The target was the DUF1413 domain-containing protein from Corallococcus exiguus.

Target sequence: MSARTKVVVAGAIVTFRSKPAGFEFQLSELFAATSWSAIRVGVRRSAGTAFLKWAYQHPEEIECLGKDDENHQHYRKIC

Starting nanobody, numbered sequentially along the chain: EVKLVESGGGLVQPGGSLRLSCAASGSIFSFLLMGWYRQTPGKQRDLVADILSGGNTYYGDSVKGRFTISRDNTKNTVYLQMNSLKPEDTAVYYCYGLDDDMDLYWGQGTQVTVSS

The predicted pose of the binder on its target:
């Protein structure tokens, strides 16, 4: 995993943990819109894959809700 | 092959302290995240604390203010200082590590028992 991808994934985990229980989101919503759009598409895609893998390994914190019509994975904070 | 080895568990009285250690060994020592879960019989596993390679920490609500996690990246070792221990902290504590490829590694577990 590239250094840029690691930074994005780490930032996502930190931000996710600040959210209240029941918060539903897609990965991009953990970032300011301008910050997210500035990340290269390849890095965003790699971070999406890595965050999903992290989420599957942390079912006590986060629920995977599946992909929407635009193929974006959705999540819910459990606690 | 990467191996996680825990130490520092034991029996302690309420209000006491313990320090857990978990060292990673093997050919790859790059972990994005290291930390501990705990489990009591008949209950779901709780995330106790973890720490990112950059130093950012996370604590479960039940241990905030009492437990401190730290890591030494040069030794691939993570530490859990547990203060003001309560009977409800009694559990098997499992070290875990998430490497840069998001592969998950678990230690064998170490028993912590808090009883008067």
């Amino acid at each position: 995993m590239s250094a840029r991808t690691k930074v994005v994934v780490a930032g996502a985990i930190v931000t996710f943990r600040s959210k209240p229980a029941g918060f539903e989101f897609q990965l991009s919503e953990l970032f300011a819109a301008t910050s997210w759009s500035a990340i290269r598409v390849g890095v965003r895609r790699s971070a999406g894959t890595a965050f999903l893998k992290w989420a599957y390994q942390h079912p006590e914190e986060i629920e995977c809700l599946g992909k929407d019509d635009e193929n974006h994975q959705h999540y819910r904070k459990i606690c | 092959e990467v191996k996680l080895v825990e130490s520092g568990g034991g029996l302690v009285q309420p209000g006491g302290s313990l320090r857990l250690s978990c060292a990673a060994s093997g050919s790859i020592f790059s972990f994005l995240l290291m930390g501990w879960y705990r489990q009591t019989p008949g209950k779901q596993r709780d995330l106790v604390a973890d720490i990112l390679s950059g130093g950012n920490t996370y604590y479960g609500d039940s241990v905030k203010g009492r437990f401190t996690i730290s890591r030494d990246n040069t030794k691939n070792t993570v530490y859990l200082q547990m203060n003001s221990l309560k009977p409800e902290d009694t559990a098997v504590y499992y070290c875990y590590g998430l490497d840069d490829d998001m592969d998950l590694y678990w230690g064998q577990g170490t028993q912590v028992t808090v009883s008067s």

Every structure and binding effect described here was computed rather than measured, so even the plausible ones remain predictions.

## Variant 1: L32F

The CDR1 mutation L32F outperformed the starting design in silico by a wide margin. The leucine had only grazed target residues M1, K6, V9 and A10, whereas phenylalanine settled against them and reached I13 as well. The larger ring probably filled this mostly nonpolar patch better. In CDR3, binder D100 also gained a backbone-to-backbone hydrogen bond with target M1, and binder M102 came to rest against the same residue. This variant became the best design so far.

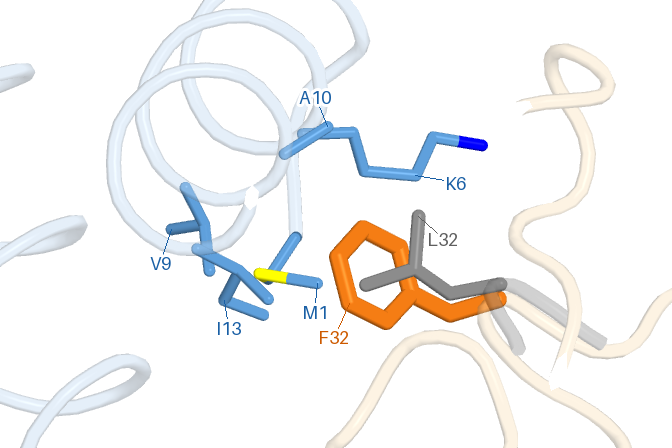
L32F is shown with target M1, K6, V9, A10 and I13, with the old side chain gray, the new one orange and the target blue, as in all close-ups. Only one of the repeated predictions is pictured each time, with dashes for its possible hydrogen bonds; the text counts only contacts that most of the models share.

## Variant 2: D50G and Y96W

Combining D50G in CDR2 with Y96W in CDR3 was strongly disfavored by the calculation, which found no reliable binding position. Binder D50 had formed a salt bridge with target R17, although it also lay near the like charge of target E61. Glycine could keep neither interaction. Binder Y96 had only brushed target H58, and tryptophan added bulk there while removing the hydroxyl. Either mutation could have been responsible, and neither was kept.

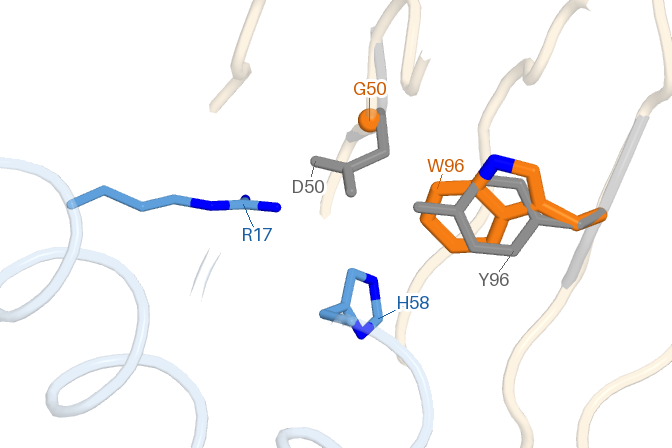
D50G and Y96W are laid onto the earlier design's pose, with target R17 and H58.

## Variant 3: L33Y and L52E

With L33Y in CDR1 and L52E in CDR2, the nanobody fell far below the best design so far in silico and could not be placed with confidence. Binder L33 had made faint contact with target W54 and H58, while L52 had rested on target A10. Tyrosine may have been too large at 33, or glutamate may have put a charge against a methyl group that offered it no partner. Both were dropped.

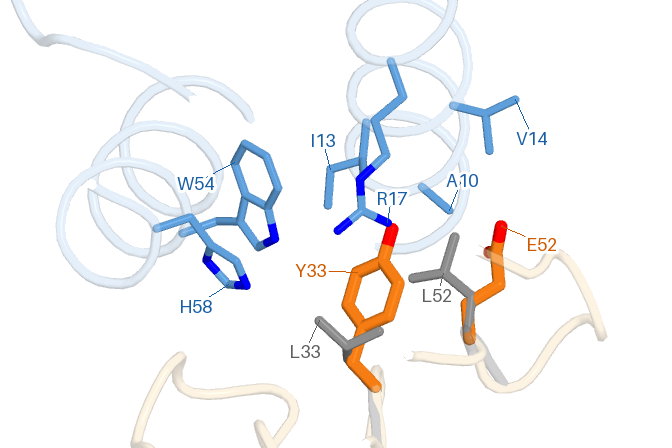
L33Y and L52E are overlaid on the earlier pose, with target A10, I13, V14, R17, W54 and H58.

## Variant 4: F32Y and L52A

The calculation heavily disfavored F32Y in CDR1 together with L52A in CDR2, and the predicted arrangement became uncertain. Tyrosine added a hydroxyl to the ring that had covered target M1, K6, V9, A10 and I13, and burying a polar group on such a surface can be costly. Alanine removed most of the side chain that had met target A10. The two effects could not be separated, and the binder kept F32 and L52.

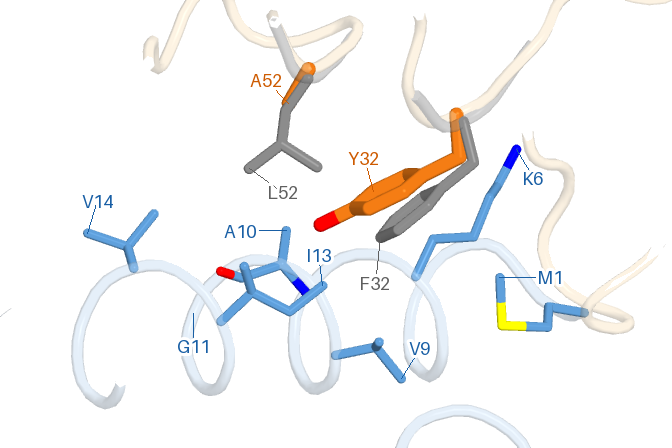
F32Y and L52A are placed on the earlier pose, with target M1, K6, V9, A10, G11, I13 and V14.

## Variant 5: L52Y and D100F

L52Y in CDR2 and D100F in CDR3 together underperformed severely in silico, leaving no dependable model of the complex. Binder D100 had lain against target K6 and formed a salt bridge with it, besides bonding to the backbone of target M1. Phenylalanine could not supply that charge pairing, and tyrosine at 52 may have crowded target A10. Neither was retained. Each replacement of L52 had come with a second mutation, so the leucine's own importance was unresolved.

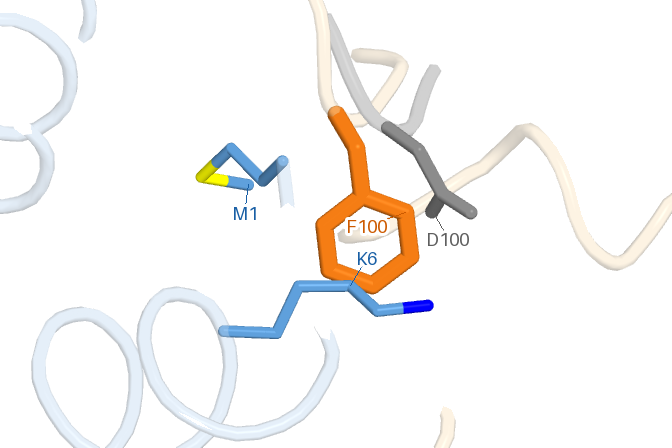
D100F is superimposed on the earlier pose, with target M1 and K6.

## Variant 6: N56T

N56T, in CDR2, was disfavored by the calculation relative to the best design so far. Threonine lay against target V14 just as asparagine had, so the contacts did not explain the decline. The binder kept N56.

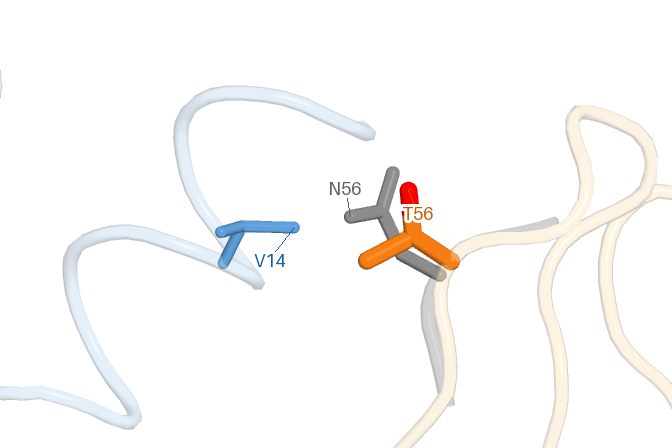
N56T is shown beside target V14.

## Variant 7: L104I

Making L104I in CDR3 left performance essentially unchanged in silico. Isoleucine preserved the leucine's contact with target Q57, as might be expected of a nonpolar side chain of the same size. In the framework, binder R45 took over from Y37 in touching target E60, and binder D100 lost its backbone bond to target M1. These shifts brought no net advantage, so L104 stayed.

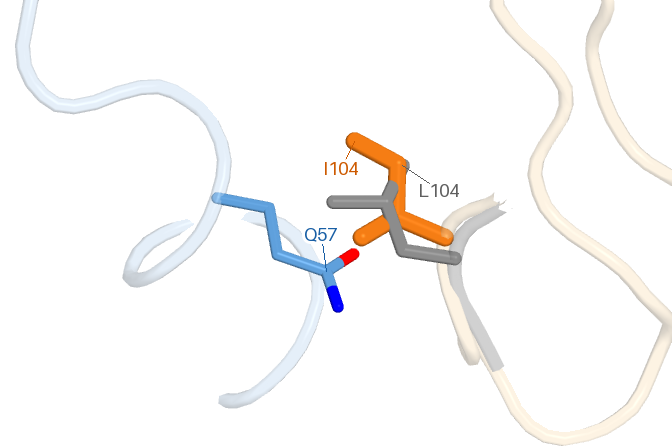
L104I is shown next to target Q57.

## Variant 8: D100E and D101G

The adjacent CDR3 mutations D100E and D101G were sharply disfavored by the calculation, and no credible complex emerged. Glutamate kept the charge that had paired with target K6 but extended its reach, possibly spoiling the geometry. Binder D101 had hydrogen bonded to the backbone of target M1 through its side chain, and to target K53 through its own backbone. Glycine removed that side chain and may have loosened the loop. The blame could not be assigned to either, and both aspartates remained.

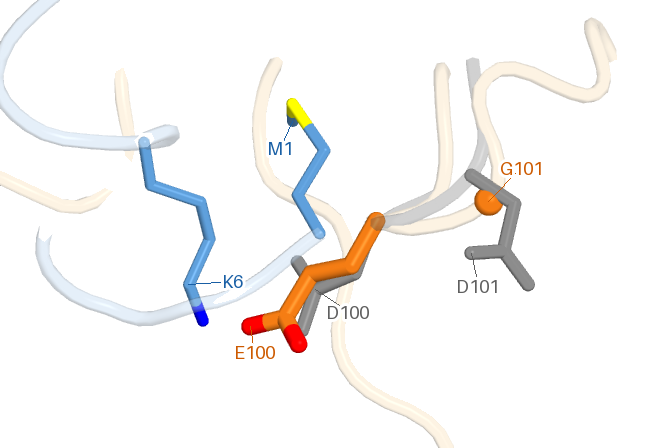
D100E and D101G are laid onto the earlier pose, with target M1 and K6.

## Variant 9: Y58D and Y96H

A large drop in silico followed Y58D in CDR2 plus Y96H in CDR3, with the nanobody's placement left in doubt. Binder Y58 had lain against target R17, and aromatic rings are good partners for an arginine's flat end. Aspartate offered an opposite charge but gave up that surface, and may have been repelled by target E61. Histidine also shortened the side chain that had skimmed target H58. The pair was discarded without either effect being isolated.

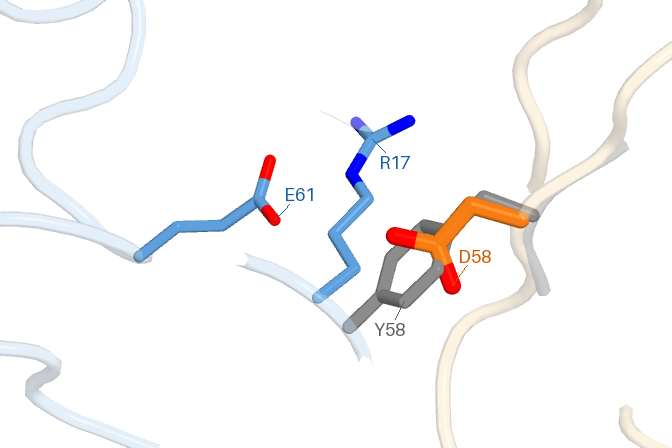
Y58D is overlaid on the earlier pose, with target R17 and E61.

## Variant 10: Y96F

On its own, the CDR3 mutation Y96F was strongly disfavored by the calculation and yielded no trustworthy binding position. Only a hydroxyl had been removed, from a residue that scarcely met target H58, so that contact hardly accounted for the result. The hydroxyl may have supported the nanobody's own structure or a polar interaction near the interface. Tryptophan and histidine also lack it, so its loss could have contributed in variants 2 and 9. Y96 was retained.

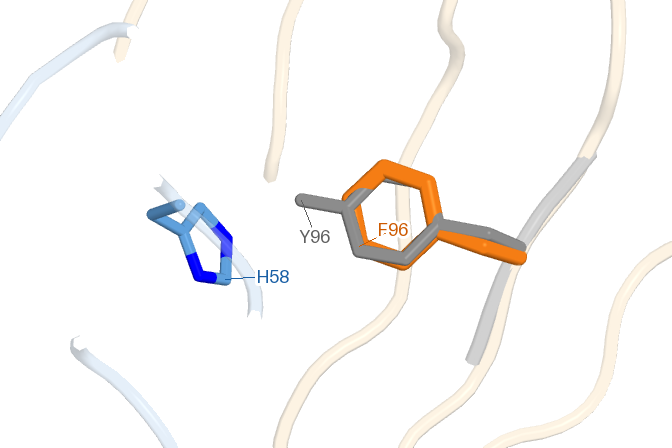
Y96F is placed on the earlier pose, with target H58.

## Variant 11: Y96W and D101N

Paired in CDR3, Y96W and D101N badly underperformed the best design so far in silico, and the modelled complex was unreliable. Asparagine resembled the aspartate that had bonded to target M1 and K53, but lacked its charge. Since tryptophan again removed the tyrosine hydroxyl near target H58, the variant said little about D101N itself. Neither mutation went forward.

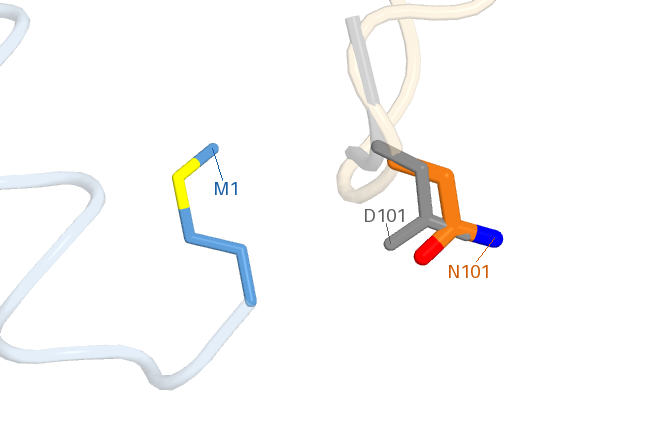
D101N is shown with target M1.

## Variant 12: M102H

The calculation disfavored M102H, in CDR3, by a large margin and could not settle on a binding position. The methionine had fitted against target M1, A50 and K53 while its backbone hydrogen bonded to target Q57. A flexible, nonpolar chain can adapt to such a space, where a rigid, polar ring probably could not. The binder kept M102.

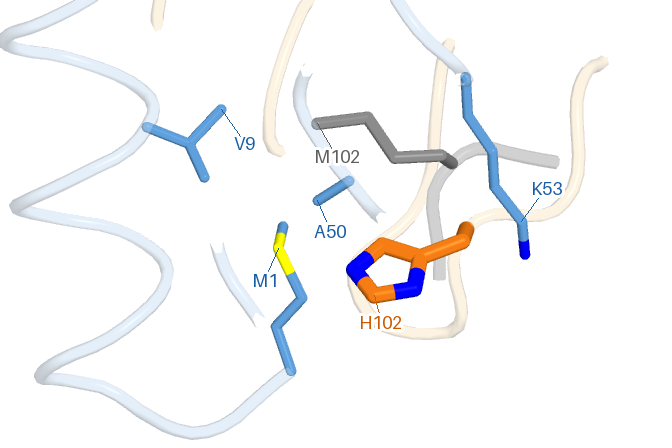
M102H is superimposed on the earlier pose, with target M1, V9, A50 and K53.

## Variant 13: D101A and L104F

D101A with L104F, both in CDR3, underperformed in silico, though the complex could still be modelled. Alanine lost the aspartate's hydrogen bonds to target M1 and K53, keeping only a glancing contact with K53. Phenylalanine stayed against target Q57, but binder M102 lost its backbone bond to that residue. New hydrogen bonds, from binder Y37 to the backbone of target Q57 and from binder Y96 to target H58, apparently did not compensate. Either mutation might have caused the decline, and both were left behind.

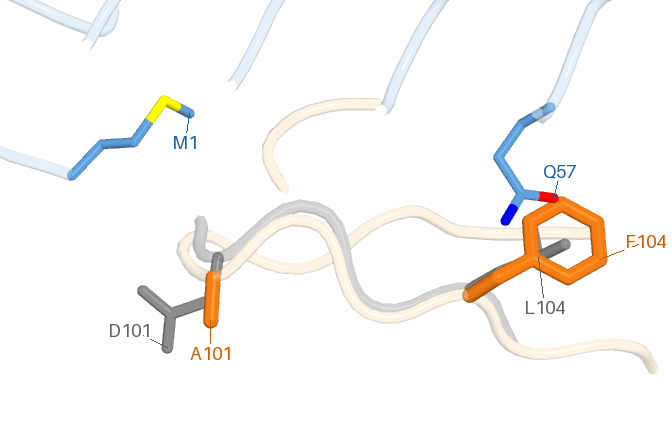
D101A and L104F are shown with target M1 and Q57.

## Variant 14: F32L and M102F

Reverting CDR1 with F32L while making M102F in CDR3 was heavily disfavored by the calculation. No convincing arrangement was found. The reversion gave up the ring's fuller coverage of target M1, K6, V9, A10 and I13, which was already known to matter in the predictions. Phenylalanine at 102, like histidine, may have been too rigid for the space beside target A50 and K53, but its share of the loss was unknown. F32 and M102 remained.

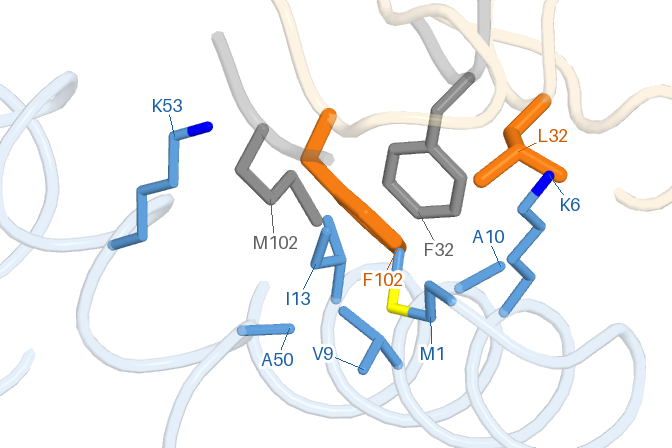
M102F and F32L are shown with target M1, K6, V9, A10, I13, A50 and K53.

## Variant 15: F31W and L98H

F31W in CDR1 and L98H in CDR3 together outperformed the best design so far in silico. Neither side chain at 31 made steady contact with the target. At 98, leucine had only skimmed target W54, Q57 and H58, whereas histidine pressed against W54 and Q57 and hydrogen bonded to H58. A flat ring with polar nitrogens plausibly suited this mixed aromatic and polar surface.

Binder Y37 also gained a hydrogen bond to target H58 and binder Y96 closed in on it, while binder M102 lost contact with target A50. The contacts pointed toward L98H, but neither mutation was tested alone, and W31 could have acted indirectly. Both were carried forward.

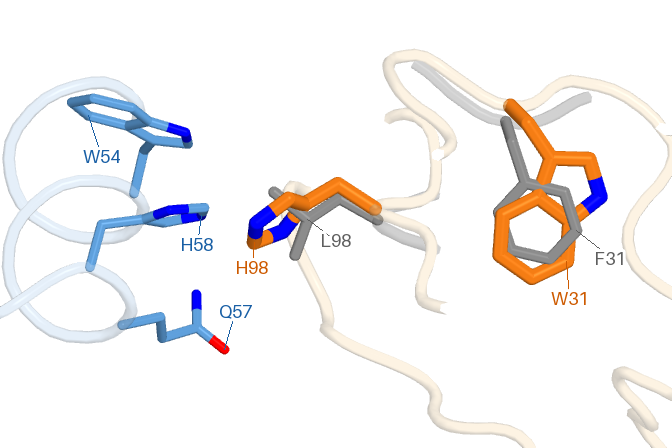
L98H and F31W are shown with target W54, Q57 and H58.

## Variant 16: L104D

Against this new best design, the CDR3 mutation L104D underperformed drastically in silico and left the binding position uncertain. Leucine, isoleucine and phenylalanine had each offered target Q57 a nonpolar surface. Aspartate was probably too short and too costly to shield from water, and it added charge to an already acidic loop. L104 was kept.

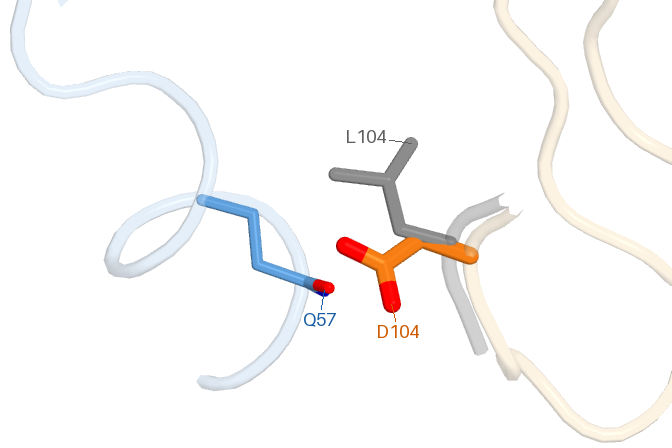
L104D is laid onto the earlier pose, with target Q57.

## Variant 17: L33I

L33I, in CDR1, was neither favored nor disfavored by the calculation. Leucine had lightly touched target W54, and isoleucine grazed both W54 and I13, while binder F32 lost its contact with I13. The exchange seemed to redistribute contact without improving it, and it was not adopted.

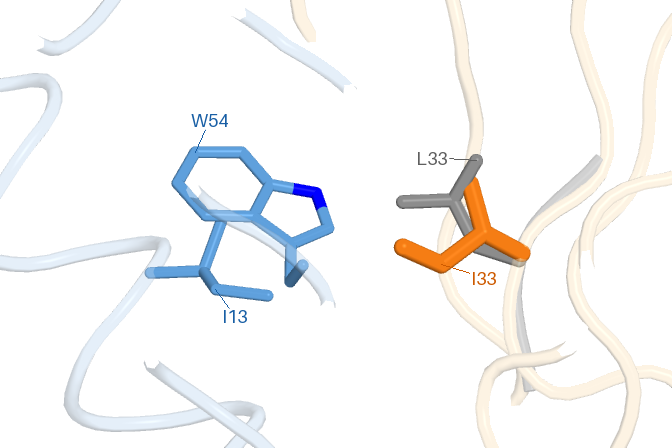
L33I is shown with target I13 and W54.

## The overall best design

Variant 15, carrying F31W, L32F and L98H, was the best overall. It far outperformed the starting nanobody in silico, and its interface was predicted with confidence.

Final sequence: EVKLVESGGGLVQPGGSLRLSCAASGSIFSWFLMGWYRQTPGKQRDLVADILSGGNTYYGDSVKGRFTISRDNTKNTVYLQMNSLKPEDTAVYYCYGHDDDMDLYWGQGTQVTVSS

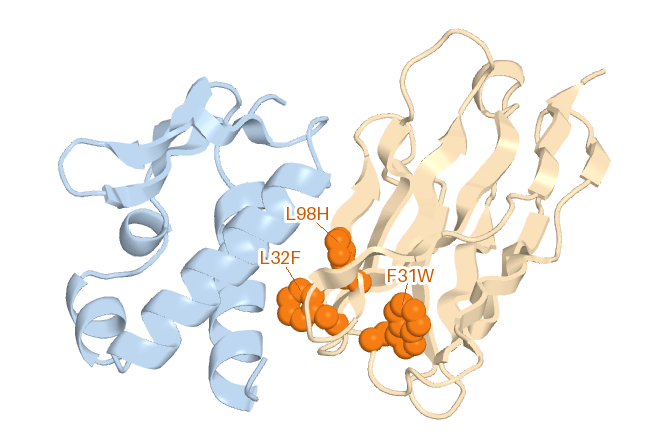
The whole final complex is shown with the target pale blue, the binder pale orange and the side chains that differ from the start as orange spheres.

## What the predictions favored

The calculation favored nonpolar coverage of the target patch around M1, K6, V9, A10 and I13. Phenylalanine at binder position 32 was the only improvement traced to a single mutation. Around target W54, Q57 and H58, it favored ring contacts combined with hydrogen bonding, supplied by binder H98, Y96 and Y37, although H98 was only ever tested alongside W31. Flexible, nonpolar M102 suited the space by target M1, K53 and W54, and leucine or isoleucine at 104 suited target Q57.

Complementary charges surrounded these contacts. Binder D50, D100 and D103 paired with target R17, K6 and K53, respectively, and binder R45 with target E60. Binder D101 bonded to target M1 and K53, while L47, L52, N56 and Y58 lay against target E61, A10, V14 and R17, respectively. Apart from N56, none of these was mutated alone, so keeping them was a reasonable default rather than a demonstrated requirement.

The clearest things to avoid, according to the predictions, were removing the Y96 hydroxyl, putting histidine at 102 and putting aspartate at 104, with a smaller penalty for threonine at 56. Swapping leucine for isoleucine at 33 or 104 was tolerated but brought no predicted gain.